Interviewer: An isoleucine stands out among acidic residues on a helix of our target, an SMI1/KNR4 family protein from a Bacteroidota bacterium.

The target sequence is: MKKIDFYDVGNPIIQKDIDDFEAKFNIRLPQNYKKLLLRFNGGIPSEDCIYIDGEEGSIGGFYSLTRNEALLENAITDFQLIEDIIPKNYVPIAYDAFGNPYCISIDKKNYGEIFCWFLDTGDEEGIFVANTLEEFLGGEI

The starting nanobody, numbered sequentially rather than by an antibody scheme, is: QVQLVESGGGLVQAGGSLRLSCAASGFTYPPRIMAWYRQAPGKEREWVAAIIPYYGTLKYADSVKGRFTISRDNAKNTVYLQMNSLKPEDTAVYYCYVFARLFYWGQGTQVTVSA

Designer: That is the target's Ile82. All structures and outcomes here are computed predictions, and real binding may differ. Mutations are always in the binder, and the partners they touch are on the target.

Interviewer: Binder Tyr54 in CDR2 has no steady partner, while Arg101 in CDR3 touches target Phe98 and hydrogen-bonds to Ala97's backbone. Tell me if Tyr54Lys+Arg101Gly compromises binding.

Designer: It doesn't; predicted binding strengthens, making this the working design. Gly101 merely grazes Gly99 and Lys54 stays free, so contacts don't explain the gain.

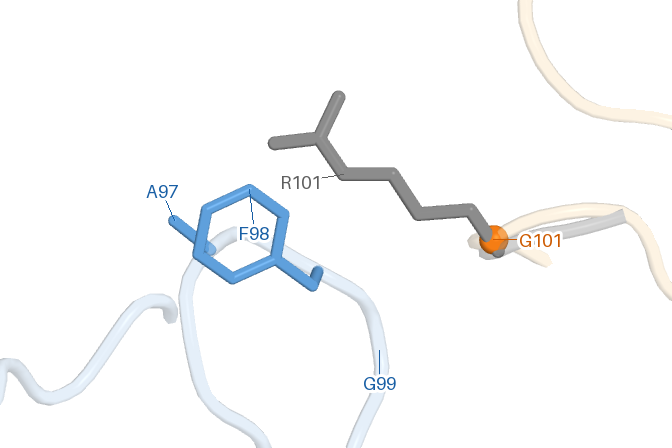
Arg101Gly near target Ala97, Phe98 and Gly99, with old side chains gray, new ones orange and target residues blue. These views use one predicted model apiece and draw its polar contacts as dashes; the text goes by what most predictions agree on, which may be fewer bonds.

Interviewer: Ile33 in CDR1 touches Asp78, Ile82 and Glu83, and Ala50 in CDR2 meets Ile82. In CDR3, Phe99 lies against Asp78 and Phe79, and Leu102 against Tyr95. How would binding shift with Ile33Phe+Ala50Tyr+Phe99Tyr+Leu102Tyr?

Designer: It would likely weaken greatly. The binder cannot be placed reliably, perhaps because the larger side chains crowd the helix.

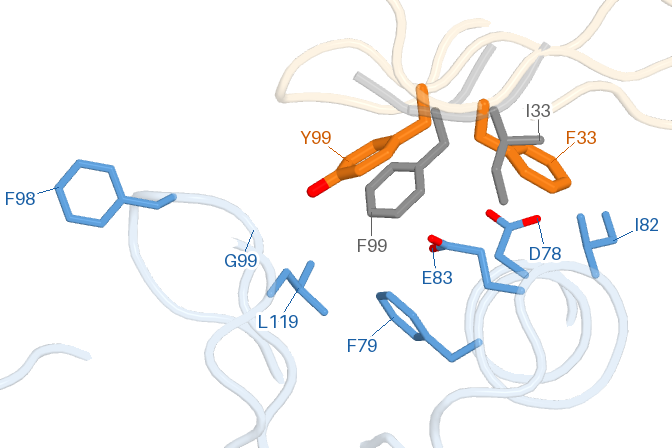
Phe99Tyr+Ile33Phe overlaid on the earlier pose, near target Asp78, Phe79 and Ile82.

Interviewer: Tyr29 in CDR1 grazes Ala97 and Phe98. Phe103 in CDR3 nestles among Tyr63, Glu69, Ala70, Leu71, Asn74 and Ala75, pairing backbones with Glu69. Does Tyr29Arg+Ile33Tyr+Leu102Tyr+Phe103Val outperform the working design?

Designer: No, it is predicted to underperform badly, with no dependable placement. Valine may underfill that pocket, though no mutation is isolated.

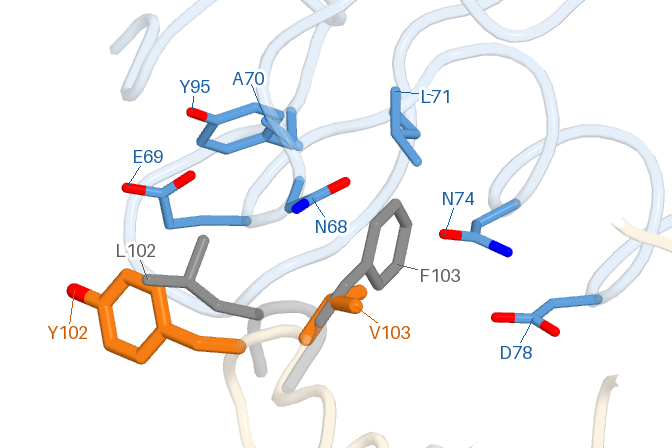
Phe103Val+Leu102Tyr overlaid on the earlier pose, near target Glu69, Leu71 and Tyr95.

Interviewer: Met34 in CDR1 lacks a steady partner, and Phe99 rests on Asp78 and Phe79. Rate Met34Leu+Phe99Asn for affinity.

Designer: Positive, the predictions say, and both carry forward. Asn99 hydrogen-bonds to Asp78, whose carboxylate plausibly prefers an amide to a ring. Leu34 makes no steady contact but could contribute indirectly.

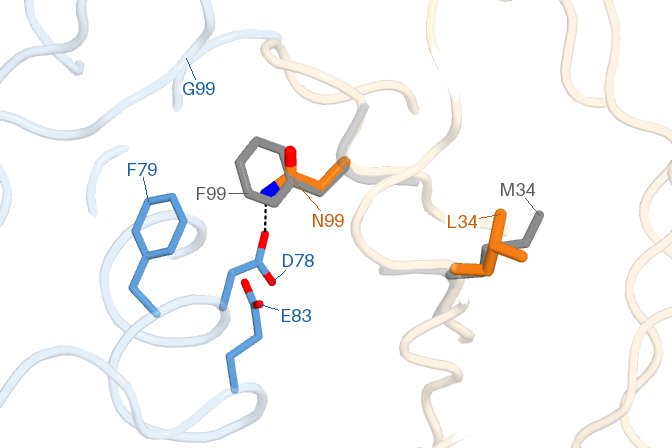
Phe99Asn+Met34Leu with target Asp78, Phe79 and Glu83.

Interviewer: Arg32 in CDR1 salt-bridges Glu83 and Asp120 and touches Leu119, while Ile52 in CDR2 meets Ile82 and Glu83. Does Arg32Lys+Ile52Leu+Leu102Ile+Phe103Leu reduce affinity?

Designer: Yes, predicted affinity falls steeply. Lys32 loses the bridges, Leu52 loses Ile82, Ile102 trades Tyr95 for Glu69, and Leu103 misses Tyr63 and Ala75. Similar chemistry apparently cannot replace shape and reach.

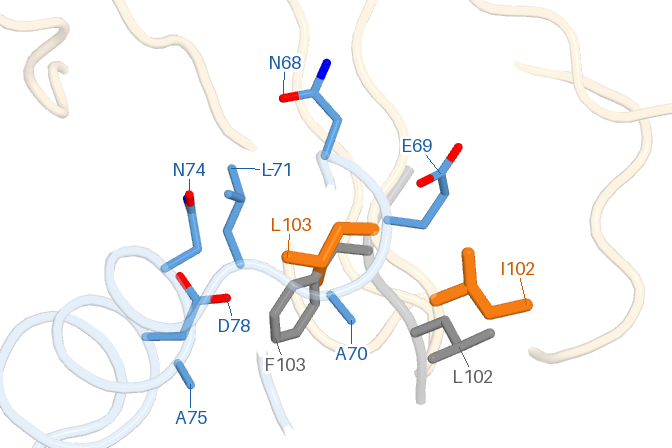
Phe103Leu+Leu102Ile near target Glu69, Leu71 and Asn74.

Interviewer: Pro53 and Gly56 in CDR2 have no lasting contacts. Tell me if Pro53Val+Gly56Asn compromises binding.

Designer: No, modelled binding is about the same. Neither replacement engages the target, and neither is kept.

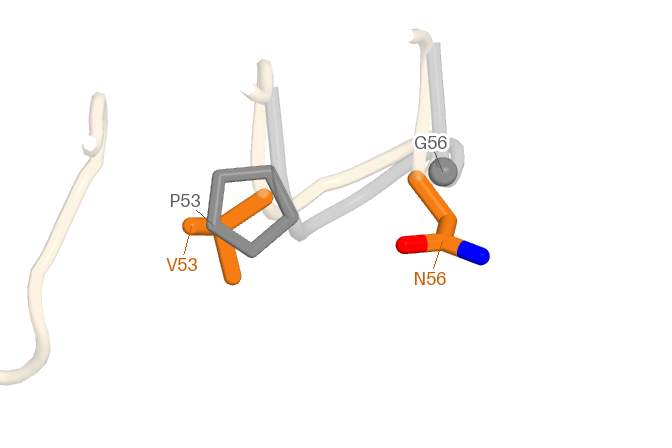
Pro53Val+Gly56Asn, with no target residue close enough to draw.

Interviewer: Ile33 leans on the Ile82 helix, and Phe103 fills the pocket by Tyr63. How would binding shift with Ile33Asn+Phe103Lys?

Designer: It is expected to weaken sharply, and no convincing complex emerges. Polar replacements probably forfeit hydrophobic packing, and burying lysine's charge is costly.

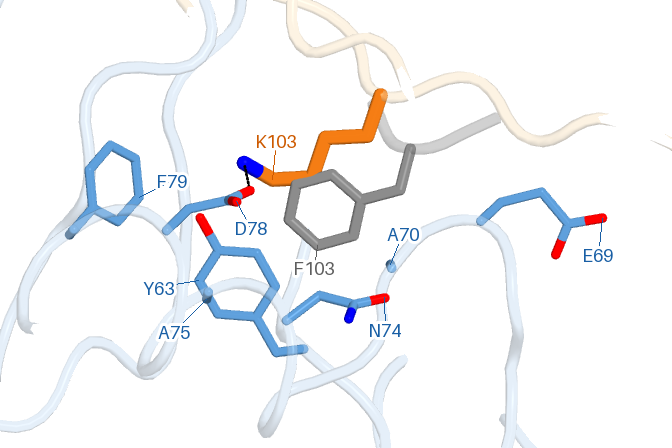
Phe103Lys near target Tyr63, Glu69 and Asn74.

Interviewer: Asn99 bonds to Asp78, and Leu102 touches Tyr95. Is it fair to say Asn99Arg+Leu102Thr outperforms the working design?

Designer: No, its computed binding is far worse. Arg99 salt-bridges Asp78 and Glu83, while Thr102 leaves Tyr95 to bond with Glu69's backbone. The added polar contacts may not repay the lost packing.

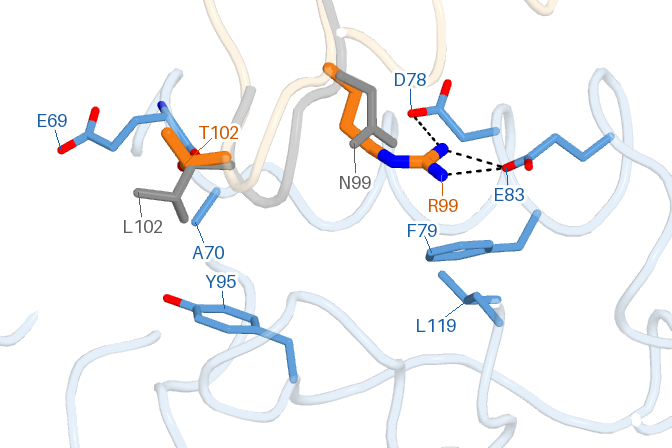
Asn99Arg+Leu102Thr near target Glu69, Asp78, Glu83 and Tyr95.

Interviewer: Take those positions again, plus Ile33 and Ile52, which both touch Ile82 and Glu83. Rate Ile33Tyr+Ile52Tyr+Asn99Asp+Leu102Pro for affinity.

Designer: Strongly negative, by prediction. The binder shifts, and both tyrosines contact Glu83 but miss Ile82. Asp99 sits near Asp78 and Glu83, which probably repel it.

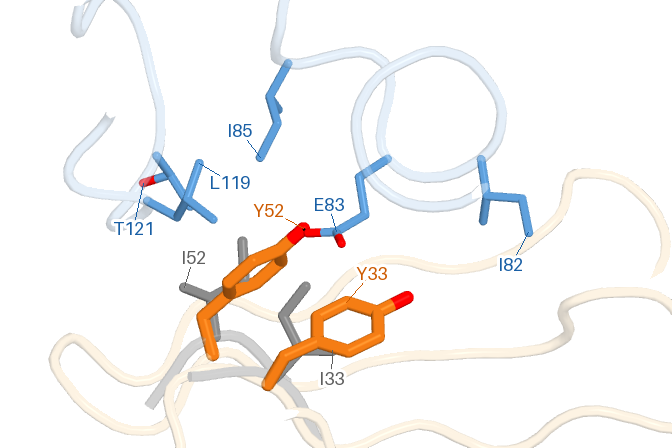
Ile52Tyr+Ile33Tyr near target Ile82, Glu83 and Thr121, with the old binder overlaid on the new pose.

Interviewer: Tyr97 in CDR3 lies against Asn74 and hydrogen-bonds to Asp78, while Arg32 bridges Glu83 and Asp120. Does Arg32Tyr+Ala50Val+Tyr97Ser+Leu102Asn reduce affinity?

Designer: Yes, a large drop is predicted. The placement is too uncertain to read contacts, though tyrosine cannot supply arginine's charge.

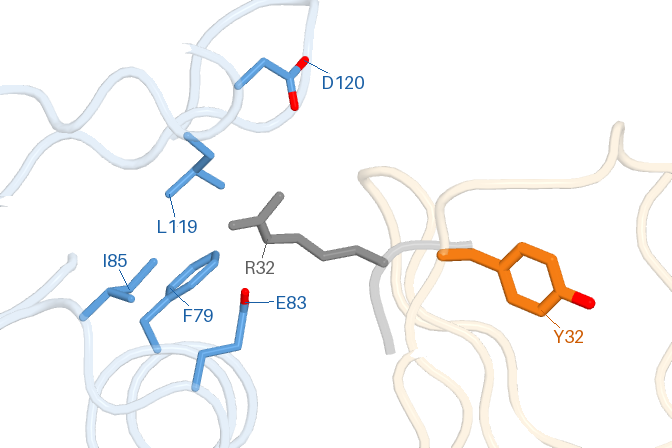
Arg32Tyr overlaid on the earlier pose, near target Glu83, Leu119 and Asp120.

Interviewer: Arg32Pro+Tyr97Phe+Leu102Phe+Phe103Met changes the residues facing Glu83, Asp78, Tyr95 and Tyr63, respectively. Tell me if it compromises binding.

Designer: Yes, severely in the prediction, which settles on no trustworthy arrangement. Losing arginine's charge and tyrosine's hydroxyl may both matter on this acidic surface.

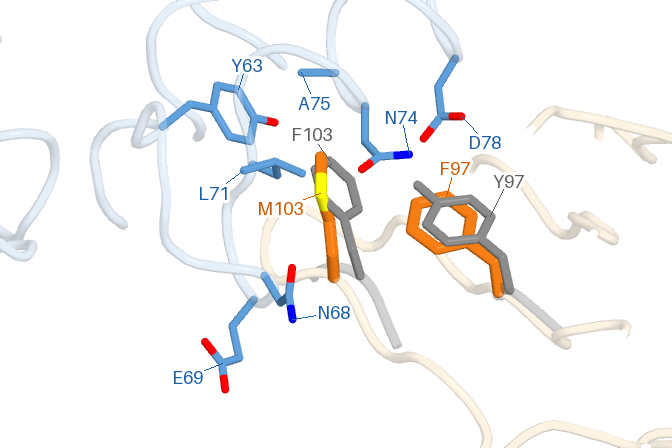
Phe103Met+Tyr97Phe near target Tyr63, Asn74 and Asp78.

Interviewer: Ile33 and Ile52 share Ile82 and Glu83 as partners. How would binding shift with Ile33Val+Ile52Lys?

Designer: It is predicted to weaken greatly. Both positions keep their partners, and binder Lys59 gains a hydrogen bond to Leu81's backbone, so the contacts leave this loss unexplained.

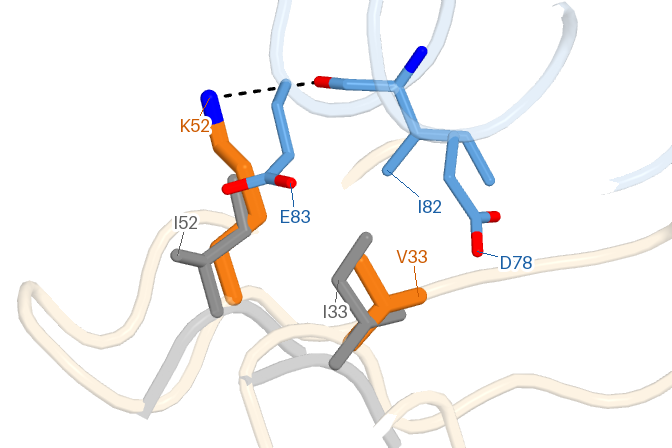
Ile33Val+Ile52Lys near target Asp78, Ile82 and Glu83.

Interviewer: Binder Tyr29, Pro53 and Thr57 currently lack steady partners, unlike Ile52 on the helix. Does Tyr29Phe+Ile52Thr+Pro53Val+Thr57Lys outperform the working design?

Designer: Yes, it is predicted to bind better and becomes the working design. Phe29 meets Phe98, Thr52 retains Ile82 and Glu83, and Lys59 bonds to Leu81's backbone. Val53 and Lys57 stay free. The aromatic contact may help, but no mutation earns sole credit.

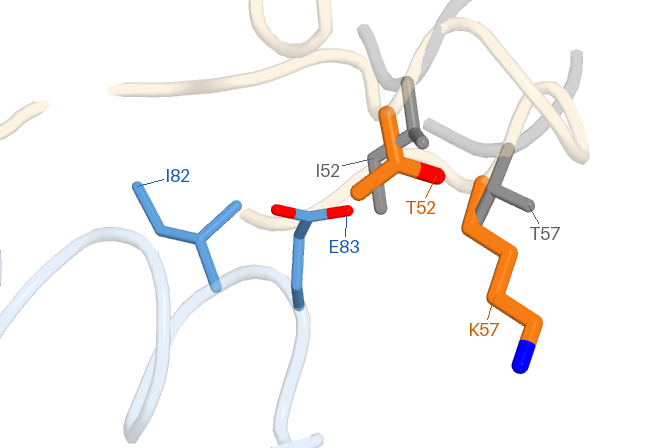
Ile52Thr+Thr57Lys with target Ile82 and Glu83.

Interviewer: Arg32 still bridges Glu83 and Asp120, and Asn99 bonds to Asp78. Rate Arg32Thr+Asn99Thr for affinity.

Designer: Very negative, as modelled. Thr99 keeps the hydrogen bond, but Thr32 only brushes Glu83, so the missing salt bridges are the likelier cause.

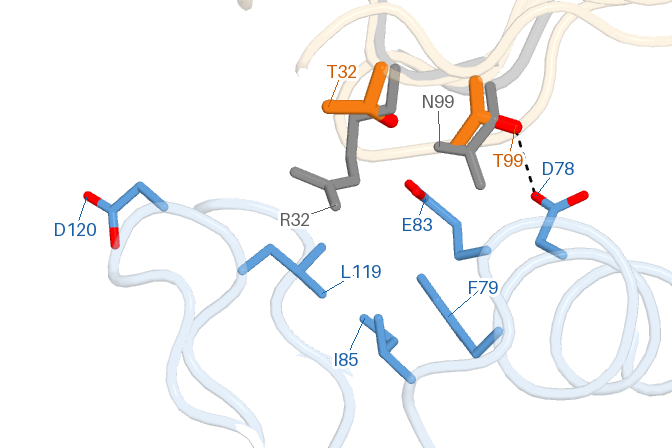
Arg32Thr+Asn99Thr near target Asp78, Glu83 and Asp120.

Interviewer: Thr52 touches Ile82 and Glu83, while Gly101 skims Phe98 and Gly99. Does Thr52Val+Gly101Arg reduce affinity?

Designer: No, expected affinity is about level, and the working design stays. Val52 keeps those partners. Arg101 bonds to Ala97's backbone and lies across Tyr95, Phe98 and Gly99, without evident net benefit.

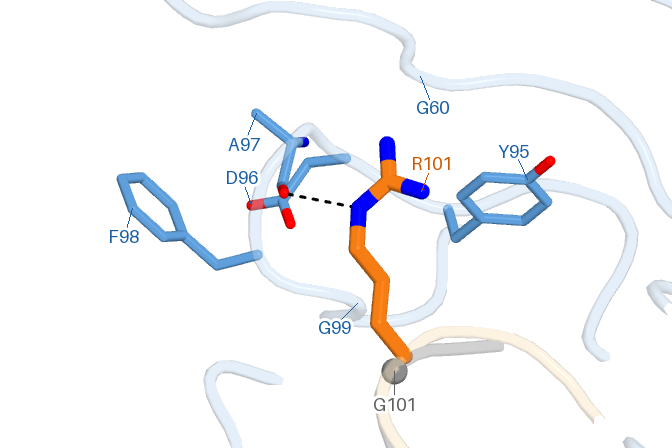
Gly101Arg near target Tyr95, Ala97, Phe98 and Gly99.

Interviewer: Tyr97 contacts Asn74 and Asp78, and position 101 remains glycine. Tell me if Tyr97Ile+Gly101Arg compromises binding.

Designer: Yes, predicted binding is weaker. Arg101 reaches Ala97 again, but Ile97 and binder Thr52 lose hold of the target. Since arginine was tolerated in the previous design, losing tyrosine is the likelier cause.

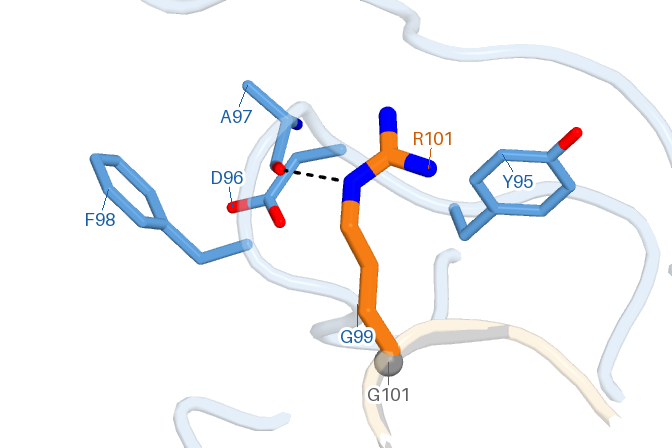
Gly101Arg beside target Ala97 and Phe98.

Interviewer: Lys59 in CDR2 bonds to the backbones of Leu81 and Ile82, and Tyr97 to Asp78. How would binding shift with Lys59Phe+Tyr97Ser?

Designer: A steep decline is expected, with no reliable placement. Phenylalanine cannot donate lysine's hydrogen bonds, and serine is probably too short to replace tyrosine.

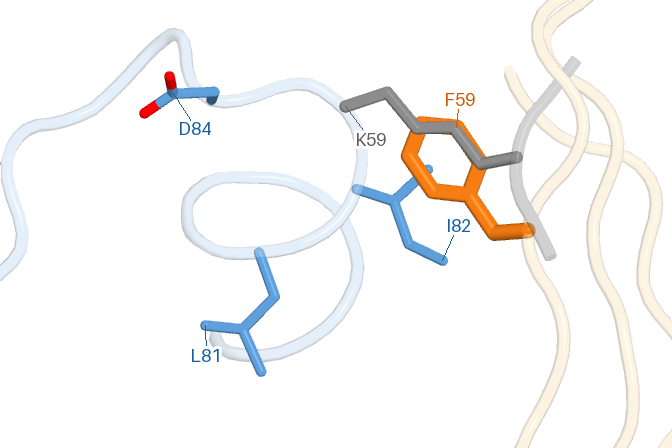
Lys59Phe near target Leu81, Ile82 and Asp84.

Interviewer: Which design comes out best overall?

Designer: The one carrying Tyr29Phe+Met34Leu+Ile52Thr+Pro53Val+Tyr54Lys+Thr57Lys+Phe99Asn+Arg101Gly. It is predicted to bind far better than the start, with a confidently modelled interface.

Its sequence is: QVQLVESGGGLVQAGGSLRLSCAASGFTFPPRILAWYRQAPGKEREWVAAITVKYGKLKYADSVKGRFTISRDNAKNTVYLQMNSLKPEDTAVYYCYVNAGLFYWGQGTQVTVSA

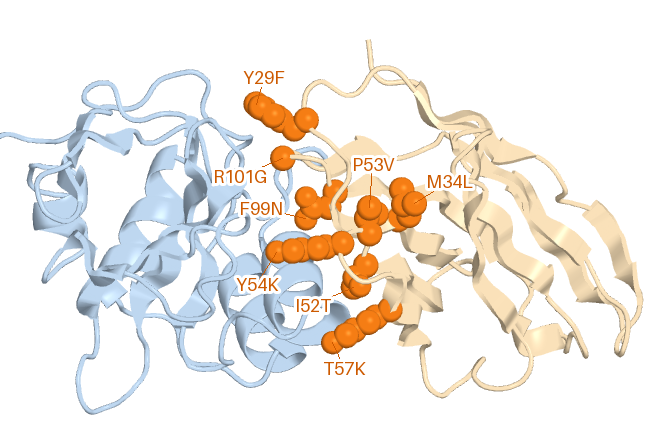
The final complex, target pale blue and binder pale orange, with side chains that differ from the start as orange spheres.

Interviewer: What does this target want from a binder?

Designer: The predictions favor hydrophobic packing bordered by partners for its acids. Binder Ile33, Trp47 and Ala50 gather around target Ile82, alongside a beta-branched residue at 52. Phe103 fills the pocket by Tyr63, Leu102 meets Tyr95, and Phe29 meets Phe98.

For polar contacts, they favor Arg32 against Glu83 and Asp120, Tyr97 and Asn99 donating hydrogen bonds to Asp78, and Lys59 reaching the helix backbone. Framework Tyr37, Glu44, Arg45 and Trp105 add contacts, though no mutation tests them.

They disfavor bulky rings crowding Ile82, an acid facing Asp78, and replacing Arg32, Ile33, Tyr97, Leu102 or Phe103, even with similar residues. Because the mutations come in groups, each preference remains an inference.